An arginine on a loop of the copper chaperone PCu(A)C from Pseudomonadota marks one edge of this site, beside a stretch of strand rich in methionine. The chaperone is the target, and the binder is an 86-residue minibinder.

Target sequence: MKSHSMIAMLALAFMATGIRNVPAAAPAQLRIEAPWARETAEGQRDGGGFMTIVNDGKSADQLVAASSPVSAEVQIHTVQLENGMMRMRELPEGIAIPAQGRVELKPRSLHIMFIKLQRPLRAGEKVPVTLKFRAGGEQTVMMEVRAMAASMMSPMPAPPAK

Starting binder sequence: PPVFTAEEAEELLDVIEERGFFLFSLIAQLPPDAAIEFDARAEDFRIRGRVRRDGGDPVLSARVRDLRTGETRPVDFAELAREAAQ

Structures and outcomes here are all computed, so the effects on binding, however plausible, remain unmeasured predictions.

That arginine is target R108, which starts out in salt bridges with E10 and D14 of the binder's first helix. Further along the helix, E17 pairs with target R38, and F21 lies against target G47, G48, M88, H111 and M113. The binder's third strand makes backbone hydrogen bonds to target M86 and M88, while its second helix sets F77 against target L81, M85 and M86. Every mutation is in the binder, and each trial is judged against the baseline, the best design so far.

## Trial 1: D76I/F77Y

D76I/F77Y gives a predicted loss. Binder D76, in a loop, rests against target G84, whereas isoleucine only grazes target N83. At the neighboring helix position, tyrosine keeps the phenylalanine's nonpolar partners but lacks its backbone hydrogen bond to target G84. A looser hold on this turn may be the cost, though either mutation could be responsible.

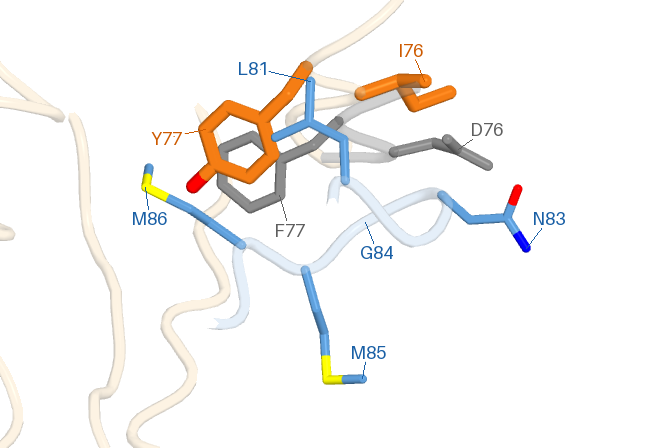
D76I/F77Y near target L81, G84, M85 and M86, with old side chains gray, new ones orange and target residues blue. Dashes in these pictures mark polar contacts in a single prediction; the discussion ignores those that don't recur across predictions.

## Trial 2: L30I

L30I is predicted to destabilize the complex. Neither side chain at this loop position has a lasting contact with the target, yet the pose shifts, drawing binder F21 off target M88 and binder F77 off target L81. The effect seems indirect, perhaps because branching next to the backbone changes how the loop sits.

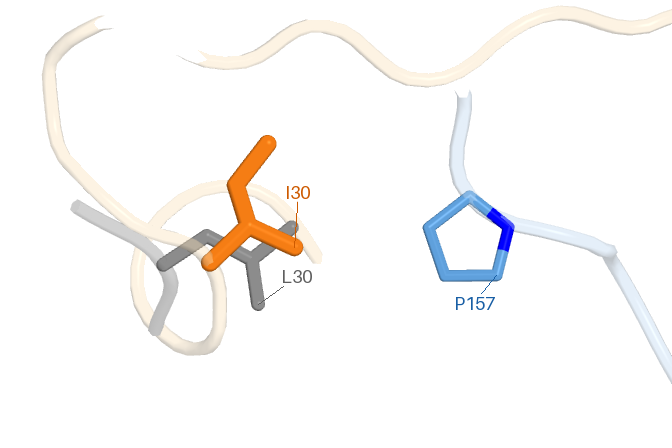
L30I and target P157, with the old binder overlaid on the new pose.

## Trial 3: F21L/E37D

F21L/E37D is predicted to be tolerated, with essentially no change, and is not kept. Leucine in the first helix gives up the ring's contacts with target G47, G48, M88, H111 and M113 and touches target R38 instead. Binder position 37, in the first strand, only skims target P157 either way. The contacts do not explain why so much packing can go at no apparent cost.

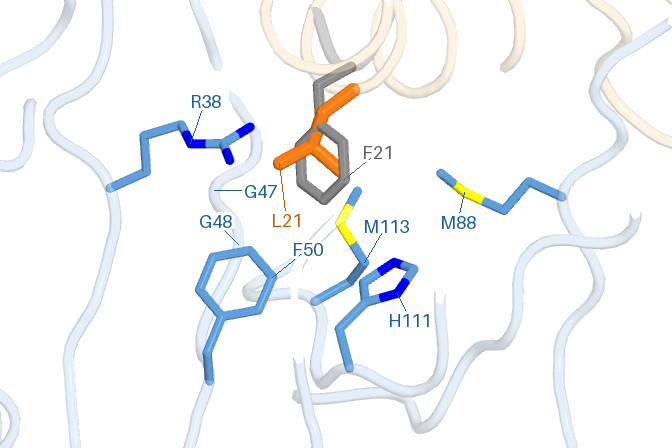
F21L among target R38, G47, G48, M88, H111 and M113.

## Trial 4: S25R/L60V

S25R/L60V brings a predicted gain and becomes the baseline. Serine in the first helix merely touches target D46; arginine forms a salt bridge with it and reaches target I115 and K116, despite the lysine's like charge. Valine in the third strand keeps the backbone hydrogen bond to target M86 but loses leucine's packing there. The new charge pair is an attractive explanation, but the pose also shifts and neither mutation is tested alone.

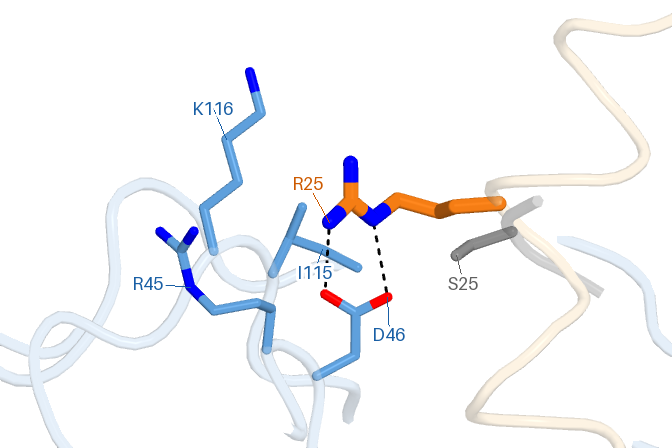
S25R beside target D46, I115 and K116, with the old binder overlaid on the new pose.

## Trial 5: A40E/A81M

The pair A40E/A81M is predicted to be damaging. Binder position 40, in the first strand, stays clear of the target. In the second helix, methionine packs against target L81 and R108, where alanine only brushes the leucine, while binder R25 loses touch with target K116. The added packing does not deliver a better design, and the contacts leave the reason unclear.

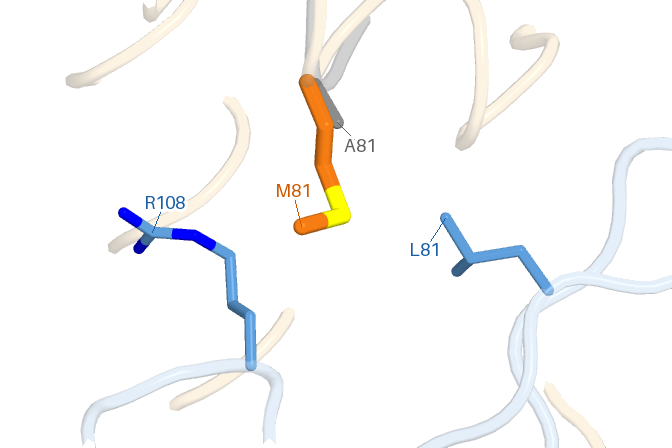
A81M next to target L81 and R108.

## Trial 6: F21L/D57N

A predicted loss follows F21L/D57N. This time leucine retains target M88, H111 and M113, losing only V79. Asparagine in the third strand, however, cannot make the aspartate's salt bridges to target R87 and R89, and hardly reaches either. Since F21L was tolerated in trial 3, the missing charge is the likelier cause, although that trial had a different baseline and partner mutation.

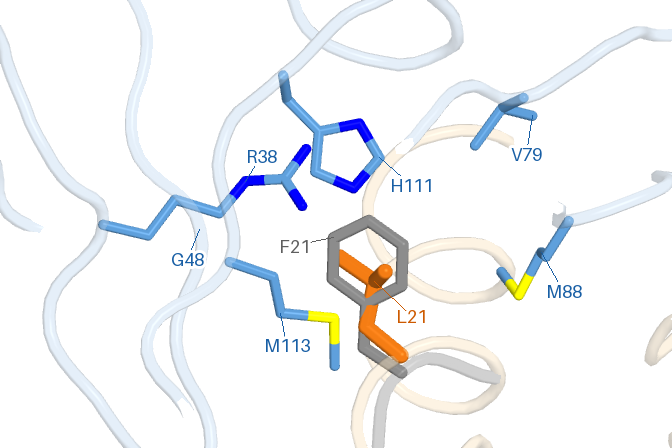
F21L facing target V79, M88, H111 and M113.

## Trial 7: E17L

E17L causes a large predicted loss. In the baseline, this first-helix glutamate bridges target R38 and R108, hydrogen-bonds to the R108 backbone, and lays its carbon chain against target M86 and P107. Leucine keeps the packing and adds target V79, but makes none of the polar bonds. Its modest extra nonpolar contact apparently falls well short of replacing them.

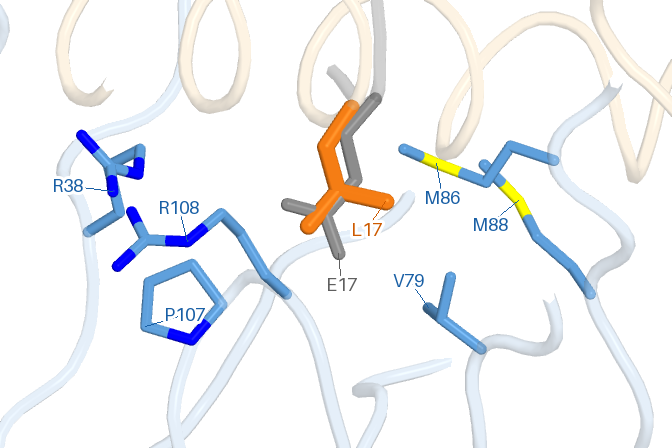
E17L among target R38, V79, M86, P107 and R108.

## Trial 8: E17R/F21Y

E17R/F21Y is predicted to destabilize the complex severely. No reliable pose emerges, so the new contacts are unknown. Arginine would put a positive charge where glutamate pairs with target R38 and R108, and tyrosine would bring a hydroxyl toward the methionines around binder F21. Repulsion is a reasonable suspect, but the two effects cannot be separated.

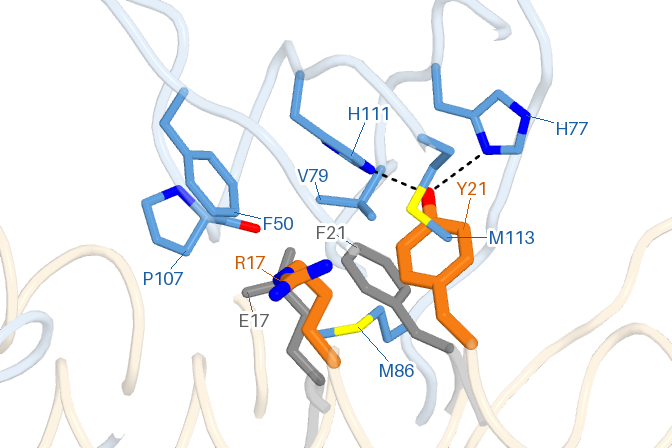
E17R/F21Y with target V79, M86, P107, H111 and M113.

## Trial 9: E17L/E18P

With E17L/E18P, the predicted loss is again large. The model cannot place the binder with confidence. Besides repeating the costly leucine, this design removes binder E18, which pairs with target R38 and hydrogen-bonds to target Q44. Proline lacks a backbone amide hydrogen and may also distort the helix, though E17L alone already gives a large loss.

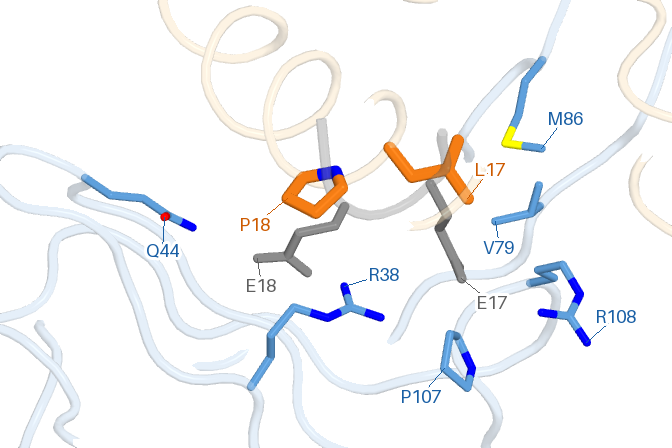
E17L/E18P with target R38, Q44, M86 and R108.

## Trial 10: E17W

E17W is predicted to be advantageous and is carried forward. Like leucine, tryptophan gives up the salt bridges to target R38 and R108, but it spans target V79, M86, M88, P107 and R108, with M88 beyond leucine's reach. Binder F21 also picks up target G47. The broad indole ring seems to cover enough nonpolar surface to outweigh the lost charge pairs.

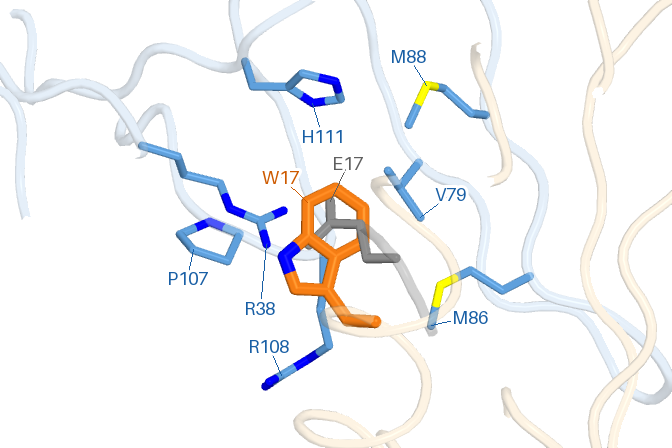
E17W against target V79, M86, M88, P107 and R108.

## Trial 11: R52W/D54Y

R52W/D54Y, both in the second strand, produces a predicted loss. Binder position 52 makes only a glancing contact with target M85 as either residue. Tyrosine at 54 keeps the backbone hydrogen bond and packing with target R87 and adds M85, but forfeits the salt bridge. Together with trial 6, this suggests that target R87 prefers acidic partners, although R52W may contribute.

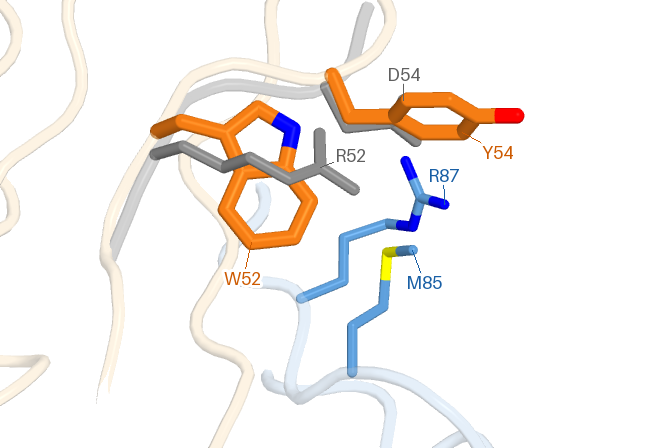
R52W/D54Y beside target M85 and R87.

## Trial 12: W17H/E18I

W17H/E18I is predicted to be highly damaging. The smaller histidine ring holds target V79, M86 and R108 but lets go of M88 and P107. Isoleucine touches target R38 without the glutamate's salt bridge and loses target M152. The helix thus sheds both nonpolar coverage and a charge pair, and either could matter.

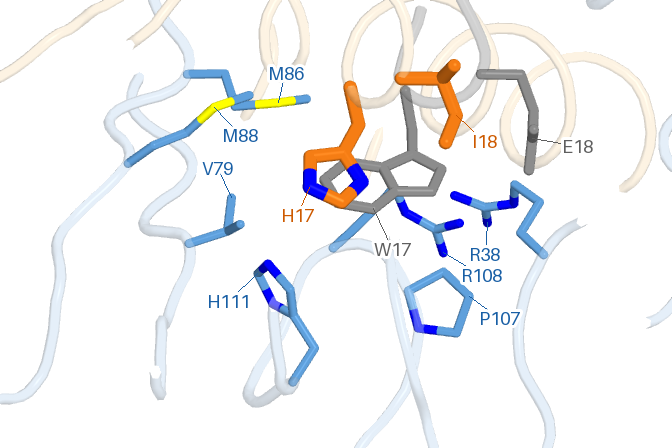
W17H/E18I near target R38, V79, M86, M88, P107 and R108.

## Trial 13: W17E/F77M

W17E/F77M is predicted to stabilize the complex and becomes the baseline. The pose shifts, the restored glutamate regains its bonds to target R38 and R108, and binder D14 again pairs with R38. Methionine in the second helix covers target L81, G84, M85 and M86 as phenylalanine did, with its backbone now bonding to target G84 instead of E82 and N83.

This design differs from that of trial 4 only by F77M and outranks it by way of trial 10, so the methionine earns credit in the E17 background. Its flexible chain may fit this patch better than a rigid ring.

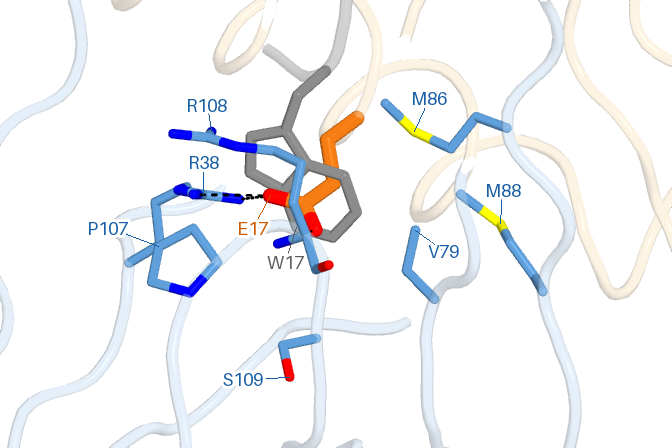
W17E among target R38, V79, M86, M88, P107 and R108.

## Trial 14: E17Y

For E17Y the outcome is a large predicted loss. Tyrosine packs against target V79, M86, P107 and R108, the same set as leucine, and misses the M88 that tryptophan reaches. The glutamate's polar bonds disappear, as does the salt bridge from binder D14 to target R38. An aromatic ring as such appears insufficient here; its size and shape probably matter.

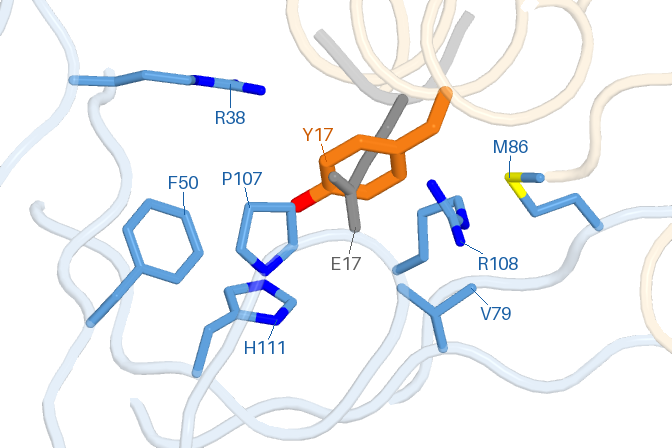
E17Y near target R38, V79, M86, P107 and R108.

## Trial 15: E17D/D39E

E17D/D39E is predicted to destabilize the complex sharply. Aspartate keeps the salt bridge to target R38 but loses the one to R108, along with the backbone hydrogen bond and the contact with target P107. Binder position 39, in the first strand, merely drops a faint contact with target P157. The likelier cause is that aspartate, one carbon shorter, cannot serve both arginines.

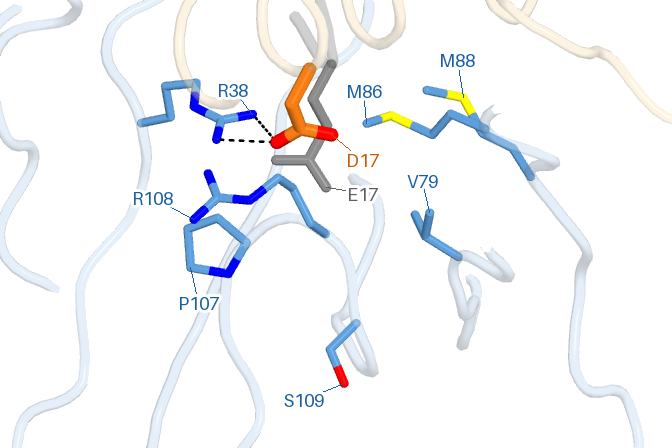
E17D with target R38, M86, P107 and R108.

## Trial 16: E18Y/R25N

A large predicted loss comes with E18Y/R25N. Tyrosine keeps the glutamate's contacts with target Q44, M148 and M152, and adds packing on target R38 and a hydrogen bond to the target E39 backbone. Asparagine trades the arginine's salt bridge with target D46 for a hydrogen bond and no longer reaches target I115 or K116. That retreat would fit trial 4, but removing the acid at binder position 18 may also hurt.

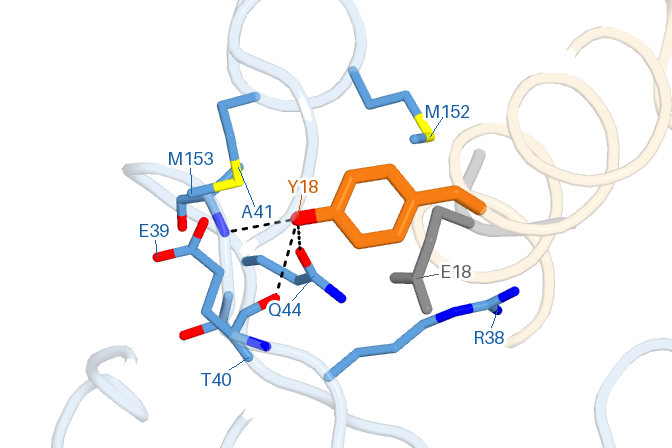
E18Y among target R38, E39, Q44 and M152.

## Trial 17: E18K/F24L

The first-helix pair E18K/F24L is predicted to be very damaging. Lysine abandons target Q44, M148 and M152 for A149, and reverses a charge near target R38. Leucine touches only target M88, where phenylalanine covers target D46, H77, M113 and I115. The pose shifts and binder D14 loses its salt bridge to R38, so both unfavorable charge and reduced packing are plausible causes.

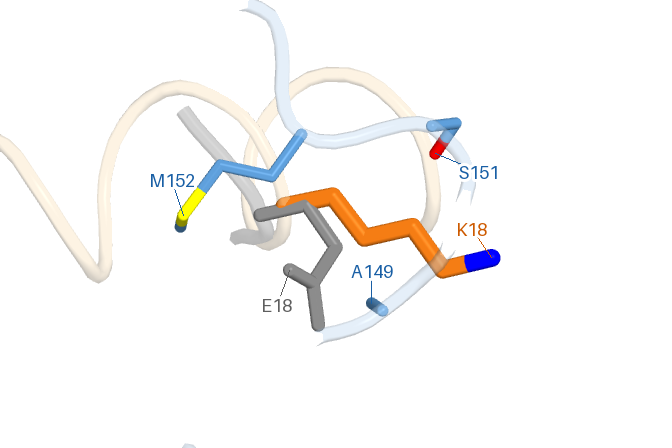
E18K near target A149, S151 and M152, with the old binder overlaid on the new pose.

## Trial 18: E18D/F22R

E18D/F22R yields a predicted gain and is kept. Aspartate preserves the negative charge, the hydrogen bond to target Q44 and the contact with M152. Phenylalanine at binder position 22 lies against target A41, G43 and Q44; arginine keeps Q44, reaches target M156 and hydrogen-bonds to the backbones of target M152 and S154. Securing this C-terminal segment may explain the gain, though neither mutation is isolated.

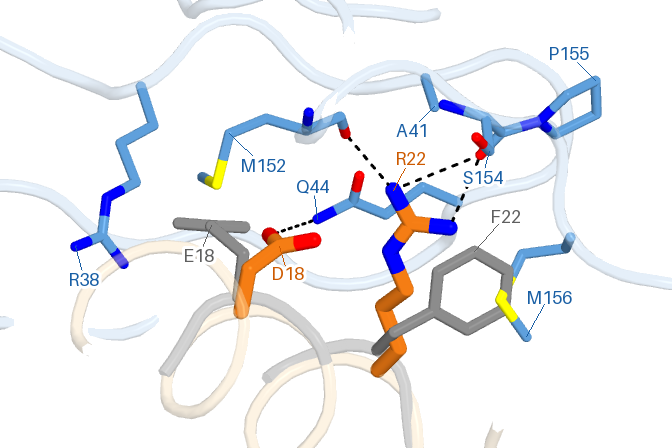
E18D/F22R with target A41, Q44, M152, S154 and M156.

## What the predictions favor

The best design is that of trial 18, carrying E18D/F22R/R25's earlier S25R, L60V and F77M. It shows a large predicted gain over the start, with a confidently modelled interface.

Final binder sequence: PPVFTAEEAEELLDVIEDRGFRLFRLIAQLPPDAAIEFDARAEDFRIRGRVRRDGGDPVVSARVRDLRTGETRPVDMAELAREAAQ

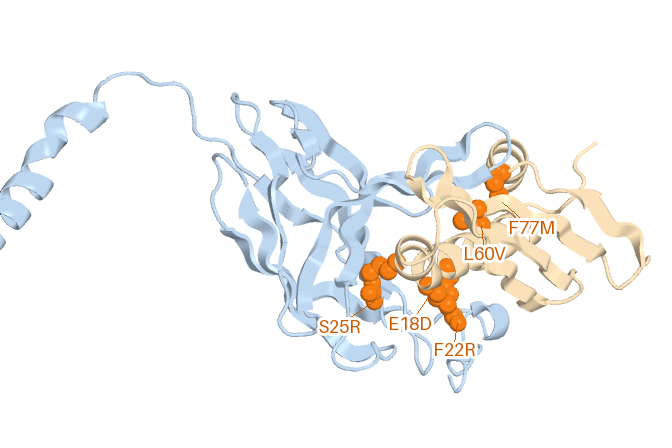
The whole final complex, with the target pale blue, the binder pale orange and the side chains changed from the start as orange spheres.

The predictions favor acids facing the target's arginines. Binder E10, D14 and E17 surround target R108, with the latter two also engaging R38, while binder D54 and D57 pair with target R87. At position 17, glutamate has the length to bridge two arginines. Tryptophan is a nonpolar alternative, tested only alongside F77, whereas designs with leucine, tyrosine, histidine, aspartate or arginine there fare much worse.

Further along the first helix, the favored design has an acid at 18, an arginine at 22 to bond with the target's C-terminal backbone, and an arginine at 25 for target D46, though each was varied only in pairs. F21 and F24 cover the patch around target M88 and M113, and leucine at 21 can be tolerated. The third strand supplies backbone hydrogen bonds to target M86 and M88, and methionine is preferred at binder position 77, against target L81, M85 and M86.

The changes to avoid are neutralizing the acids opposite target R87, putting positive charge or proline at binder positions 17 and 18, and trading a charge pair for only a little extra packing.